The starting design is an antibody Fv directed at a polyketide cyclase from Actinomycetota. Its heavy chain (HC) and light chain (LC) are each numbered sequentially. Every structure and outcome here is computed, and none rests on a binding measurement.

Target: MASLRHERQVDAPADFVWAVIRDPASIPAWFPGIVSCTVEGTRRTIRTATGLEIPEEILVSDALLRRFAYRITAPLYELHVGTIDVFALDSHSSLCVYGTTALPDTLALIVAGATKGALEEIARLAETSYHQATE

Starting design: VH: EVHLVESGGGLVQPGRSLRLSCAASGFEILLYNMHWVRQAPGKGLEWVSDIQAISDKPGYADSVKGRFTVSRDNAKNSLYLQMNSLRGEDTAIYYCAKNSGGLFGKDGLAMDVWGQGTTVTVSS VL: DIQMTQSPILLSASVGDRVTITCRASQSIGNYLNWYQQRTNGSPRLLIYAASKLQSGVPSRFSGSGSGTDFTLTINSLQPDDEADYYCQQSDVDFPWTFGAGTRLEIK

The two are predicted to dock like this:
């Protein structure tokens, strides 16, 4: 079992970062390689650019903690939990942490590589939105 | 270094079976869509089959559907093509190829690494 | 199935020439179009992906253009090593993948 994480300081308040990720349906906008998804309740199915459909379950969406957690339910994963946590650093900046815990280890490493790119895009979108709002 | 090496070709009678193998090195075969492409003597390229990364969902050209089965063994890092009920028109060089994009590659719908091919001859 | 019509079938040109090869899809495929080179007794080699993007290690004299149904491979300043067969291939994930019939490029 592998447990990996990426961290990114974001030049935007925590609520701007949270706004990017809080809607489960928003993932194609910020996760490179995901082209579409459907959401029914707590179930989400993502579609990748290579045509793979991956079923997921939303586990946590906590606006007070600014925590989003989900799992891949496809049979190839024995275990998967993905987490995004957003921490306020001050009134103009935040820390976004994207963690992956999964089995088998090779699938964990693949997802963790992709989540680094997603974290950079989340930061970019939040910073863009913040700069537009403060003009 | 990324390599693909096909094996298992040979001379076989019509109606018989043959199993092709493709050994991959330098990457994890589980993480990429993988393809079989064939080329009949003096002819162009024909896509035969793929197998989807992670899920192992197979796809087939109509000309081989129901006769050929693609699979992989992630522990041996190898791709297979089981060819049943072989016909003369299946005579070709068979290539395996790696999809260019992995699970989340956004421009990854091409075949960027190819093996040298293995020759299958179906003849009485 | 998406049929790919490639022309010309045979092309003869000289070193230094600029040549074009065209490919037409039977329906729109967006930018899901790749170009491959195959030298005599060789395996196919990816040149262009996503209609216009140059594969790593491919010389910049190769370029691709087009979208939808009509696509072009251009080779500027032909070199002797460019003598080969060229194939277009559609890669829309919703369809079985298909190749054009190929273009033989001969260098005079």
């Amino acid at each position: 079992m592998a447990s990996l994480r990426h961290e990114r300081q974001v030049d935007a308040p925590a609520d701007f970062v949270w706004a990017v990720i809080r809607d489960p349906a928003s993932i194609p906008a910020w996760f490179p390689g995901i082209v579409s998804c459907t959401v029914e309740g707590t179930r989400r199915t993502i579609r990748t650019a290579t045509g793979l459909e991956i079923p997921e379950e939303i586990l946590v969406s906590d606006a007070l903690l600014r925590r989003f957690a989900y799992r891949i339910t496809a049979p190839l994963y024995e275990l998967h939990v993905g987490t995004i946590d957003v921490f306020a650093l001050d009134s103009h900046s935040s820390l976004c942490v994207y963690g992956t815990t999964a089995l088998p280890d090779t699938l964990a490493l693949i997802v963790a590589g992709a989540t680094k790119g997603a974290l950079e895009e989340i930061a970019r979108l939040a910073e863009t939105s913040y700069h537009q709002a403060t003009e | 270094e990324v390599h693909l090496v096909e094996s298992g070709g040979g001379l076989v009678q019509p109606g018989r079976s043959l199993r092709l193998s493709c050994a991959a090195s330098g990457f994890e075969i589980l993480l990429y869509n993988m393809h079989w492409v064939r080329q009949a003597p003096g002819k162009g390229l024909e896509w035969v089959s793929d197998i989807q990364a992670i899920s192992d969902k197979p796809g087939y050209a109509d000309s081989v559907k129901g006769r050929f089965t693609v699979s992989r063994d992630n522990a041996k890092n190898s791709l297979y093509l089981q060819m049943n009920s072989l016909r003369g028109e299946d005579t070709a060089i068979y290539y395996c190829a790696k999809n260019s994009g992995g699970l989340f590659g956004k421009d990854g719908l091409a075949m960027d690494v190819w093996g040298q091919g293995t020759t299958v001859t179906v003849s009485s | 199935d998406i049929q790919m019509t490639q022309s010309p079938i045979l092309l003869s040109a000289s070193v230094g020439d600029r040549v074009t090869i065209t490919c037409r899809a039977s329906q729109s495929i967006g930018n899901y179009l790749n170009w491959y080179q195959q030298r005599t007794n060789g395996s196919p080699r990816l040149l262009i992906y996503a209609a216009s993007k140059l594969q790593s290690g491919v010389p910049s004299r190769f370029s691709g253009s087009g979208s939808g149904t009509d696509f072009t491979l251009t080779i500027n300043s032909l070199q002797p090593d460019d003598e080969a067969d060229y194939y277009c291939q559609q890669s829309d994930v919703d369809f079985p993948w298909t190749f054009g019939a190929g273009t033989r490029l001969e260098i005079k």

HC F104 lies among target F31, I34, T48 and A114, while HC L31, I54 and L103 cover a hydrophobic patch formed by target L52, L76 and I110. HC N33 and Q52 hydrogen-bond to the backbone of target T50 and G51, respectively. HC L109 and LC V93 rest against target T50, and LC D94 forms a salt bridge with target R47.

The first design makes the change HC I54F, where the isoleucine touches target L52 and L76. Predicted affinity rises. The phenylalanine keeps both neighbors and reaches target L107, probably because its larger ring covers more hydrophobic surface. This design becomes the parent, the best so far, on which further changes are made.

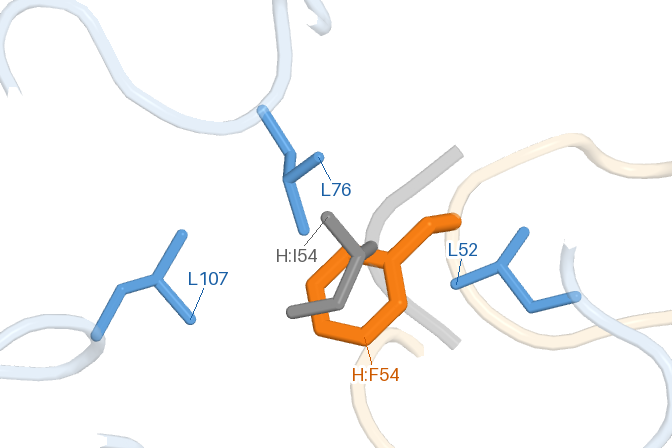
HC I54F beside target L52, L76 and L107, with the old side chain gray, the new one orange and target residues blue. Dashes in these pictures mark polar contacts in a single prediction; the discussion ignores those that don't recur across predictions.

Next come HC N33S and S55A. The asparagine bonds to the backbone of target T50, and the serine grazes target L52. The design is expected to be a much weaker binder. HC S33 finds no stable partner, A55 skims target E53, and F54 shifts away from target L76. Serine may be too short to make the hydrogen bond, though either change could be responsible.

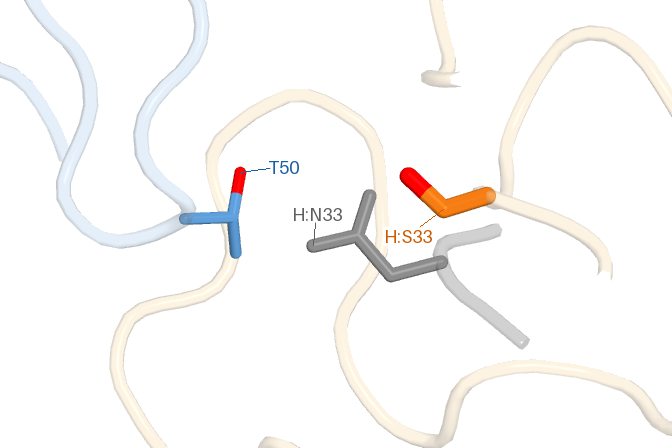
HC N33S near target T50.

HC F54I and L103F move the aromatic ring between loops. In the parent, HC F54 contacts target L52, L76 and L107, and HC L103 contacts target I110. Predicted affinity falls sharply. No reliable binding arrangement emerges, so the contacts cannot explain the result, although one change undoes the earlier gain.

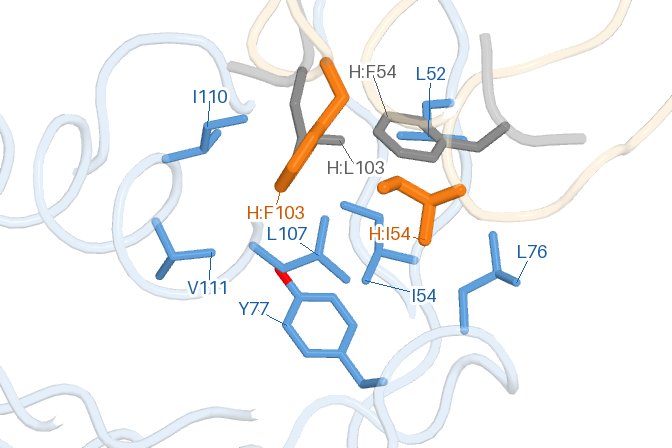
HC L103F and F54I with target L52, I54, L76, Y77, L107, I110 and V111.

HC S55T adds a methyl group to the serine that grazes target L52. A weaker binder is expected. The threonine sits more closely against that leucine, but HC F104 loses target V111, suggesting that a local gain can disturb packing elsewhere.

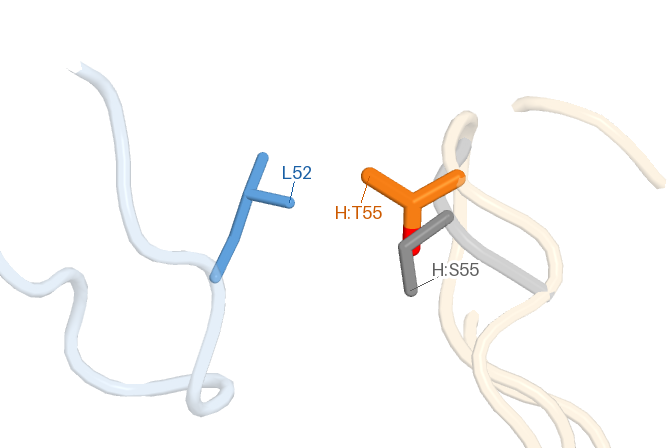
HC S55T beside target L52.

LC D94H replaces the aspartate paired with target R47, and predicted affinity falls. Histidine only brushes the arginine. Without a negative charge it cannot keep the salt bridge, the likely cause of the decline.

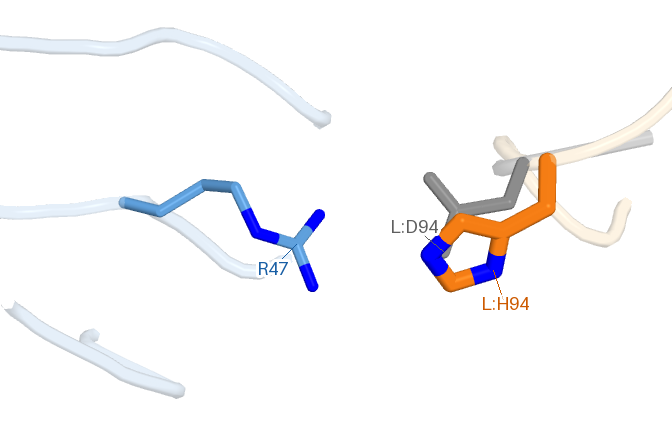
LC D94H beside target R47.

HC F104I changes a ring surrounded in the parent by target F31, I34, T48, I54, V111 and A114. This design is expected to bind far more weakly. Its placement on the target is uncertain; plausibly, a smaller, branched side chain cannot fill the pocket.

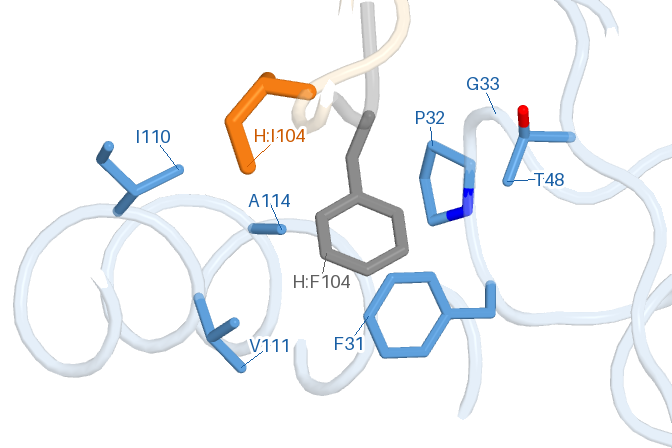
HC F104I among target F31, P32, G33, T48, I110, V111 and A114.

HC G101V and G108A replace glycines that both lie at the edge of target T50. Predicted affinity drops. The valine still just grazes it and the alanine has no lasting contact, while HC L103 loses target I110 and HC F104 loses target I34. Added bulk at either position may distort the loop.

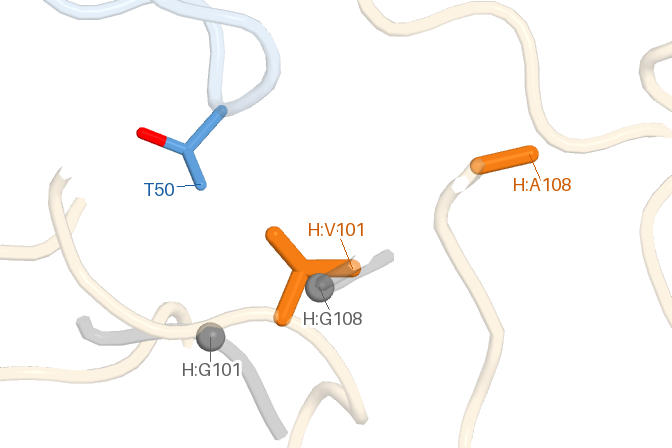
HC G101V and G108A near target T50.

With HC G105P, a glycine in slight contact with target A49 becomes proline. The result is expected to be a weaker binder. Proline settles against target T50, and HC F104 and K106 gain target I46 and P32, respectively. These contacts do not explain the loss, which may reflect proline's restricted backbone.

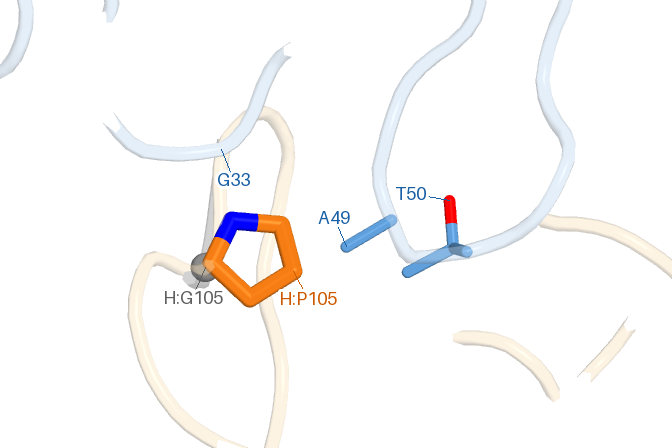
HC G105P with target G33, A49 and T50.

HC N33E and K106L alter the asparagine bonded to target T50 and a lysine that brushes target G33 and A49. Predicted affinity falls steeply. The leucine contacts target P32 and A114, and HC L103 gains backbone hydrogen bonds, but HC E33 hardly meets target T50. Glutamate cannot donate a hydrogen bond as asparagine does, a possible cause that this pairing cannot isolate.

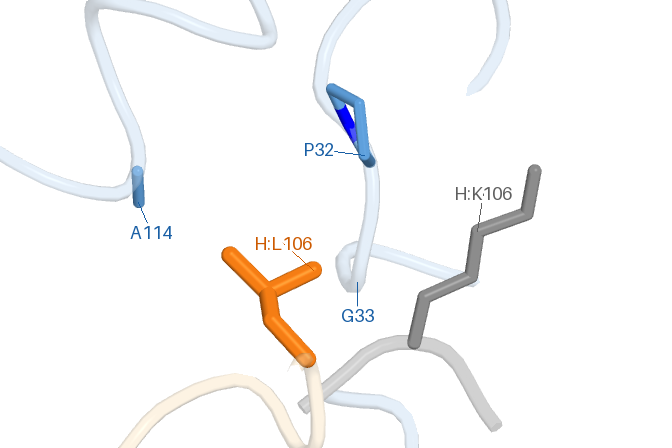
HC K106L with target P32, G33 and A114.

HC G102P replaces another glycine skimming target T50. A much weaker binder is expected, and no dependable model of the complex results. The loop may need a backbone shape that proline cannot adopt.

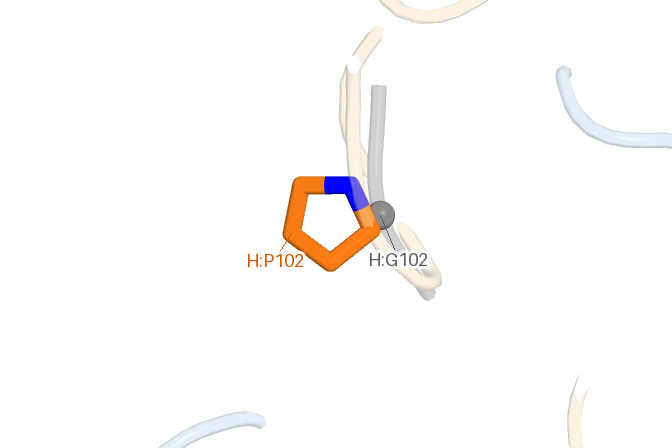
HC G102P, with no target residue close enough to show.

In the next design, HC G101A and L109N change a glycine that grazes target T50 and a leucine that rests on it. Predicted affinity rises. The alanine's contact stays marginal, while the asparagine keeps target T50 and adds a hydrogen bond to the backbone of target A49. That bond is a plausible source of the gain, though alanine may also steady the loop. Both changes enter the parent.

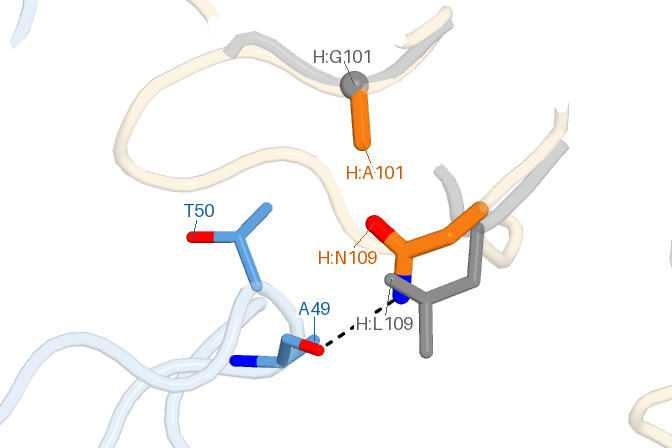
HC L109N and G101A beside target A49 and T50.

HC L103M replaces a leucine that now contacts target L76 and I110. The design is expected to be a far weaker binder. Methionine moves to target I54 and Y77, and its backbone bonds to target T48 and T50. These gains apparently do not make up for leaving the leucine's partners.

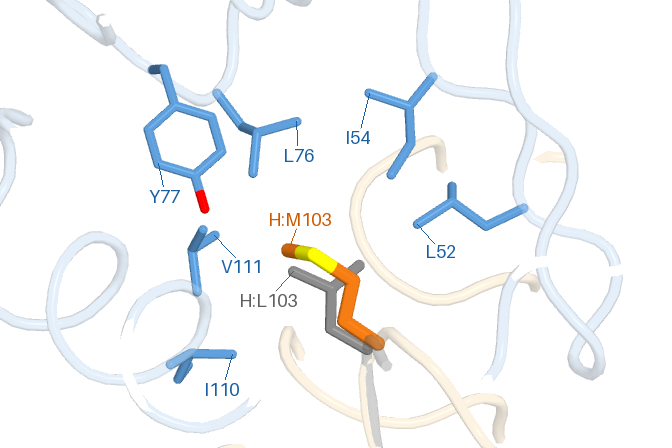
HC L103M among target L52, I54, L76, Y77, I110 and V111.

HC Q52K and N109L come together. The glutamine bonds to the backbone of target G51 and touches target L52; the asparagine bonds to target A49 and touches target T50. Predicted affinity falls a long way. Both hydrogen bonds vanish, the lysine makes only glancing contacts, and HC F54 and L103 lose target L76. The leucine keeps target T50, so lost bonds and shifted packing may share the blame.

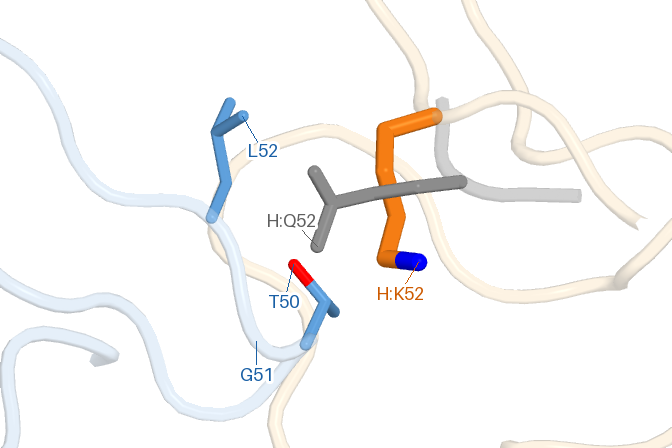
HC Q52K with target T50, G51 and L52.

HC L103I and K106S change the leucine on target L76 and I110 and the lysine now against target P32. Expected binding weakens. Serine retains the proline contact, but isoleucine trades the leucine's partners for target L52. Its different branching may fit less well, though the serine could contribute too.

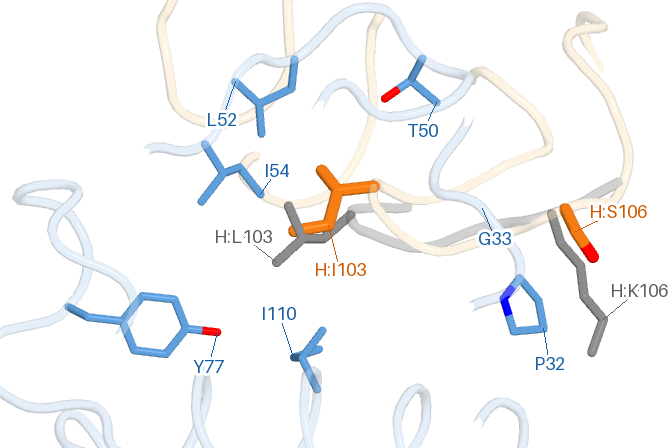
HC L103I and K106S with target P32, G33, T50, L52, I54, Y77 and I110.

HC A53Q and K106H replace an alanine grazing target L52 and the lysine against target P32. This design is expected to be a stronger binder. Glutamine hydrogen-bonds to target T50 and lies against target L52, which HC F54 gives up, while histidine keeps target P32. The new bond may help, but neither change is tested alone. Both are carried forward.

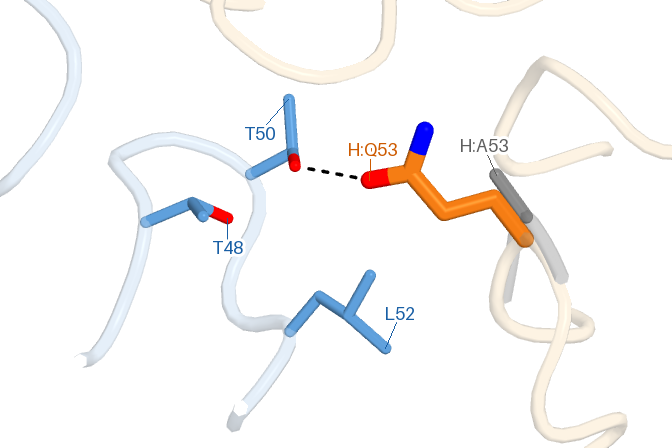
HC A53Q beside target T48, T50 and L52.

HC F104L replaces the ring that now contacts target F31, T48, I54, V111 and A114. Predicted affinity falls sharply. Leucine no longer reaches target T48 or I54, and HC L103 loses target L76. As with isoleucine here, hydrophobicity seems insufficient without the ring's size and shape.

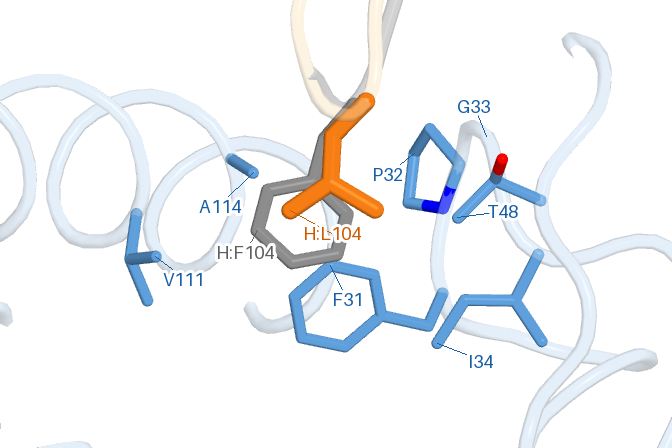
HC F104L among target F31, P32, G33, I34, T48, V111 and A114.

The best design overall carries HC A53Q, I54F, G101A, K106H and L109N. It is expected to be a much stronger binder than the starting design, and its interface is modelled with confidence.

Final design: VH: EVHLVESGGGLVQPGRSLRLSCAASGFEILLYNMHWVRQAPGKGLEWVSDIQQFSDKPGYADSVKGRFTVSRDNAKNSLYLQMNSLRGEDTAIYYCAKNSAGLFGHDGNAMDVWGQGTTVTVSS VL: DIQMTQSPILLSASVGDRVTITCRASQSIGNYLNWYQQRTNGSPRLLIYAASKLQSGVPSRFSGSGSGTDFTLTINSLQPDDEADYYCQQSDVDFPWTFGAGTRLEIK

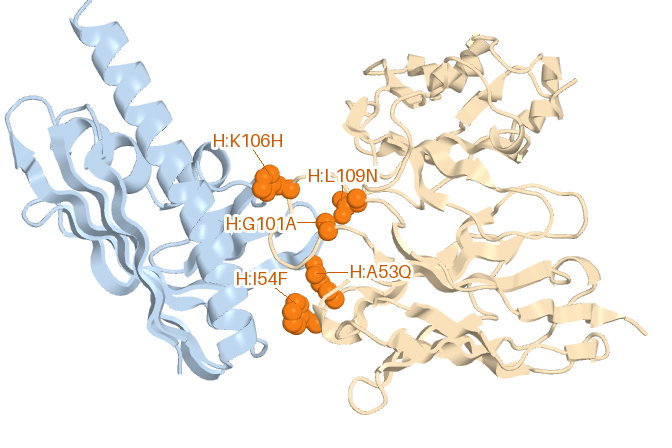
The final complex, with the target pale blue, the binder pale orange and the changed side chains as orange spheres.

Against this target, the predictions favor well-fitted hydrophobic side chains: phenylalanine at HC 104 in the pocket around target F31, V111 and A114, phenylalanine at HC 54 on target L76 and L107, and leucine at HC 103 on target L76 and I110. Along target A49 to G51 they favor neutral amides that form hydrogen bonds, namely HC N33, Q52, Q53 and N109, although these were changed only in pairs. They also favor a negative charge at LC 94, opposite target R47.

The predictions argue against smaller aliphatic residues at HC 104, proline in place of the glycines at HC 102 and 105, and threonine at HC 55. Above all, they disfavor new contacts that come at the cost of the existing hydrophobic packing or hydrogen bonds.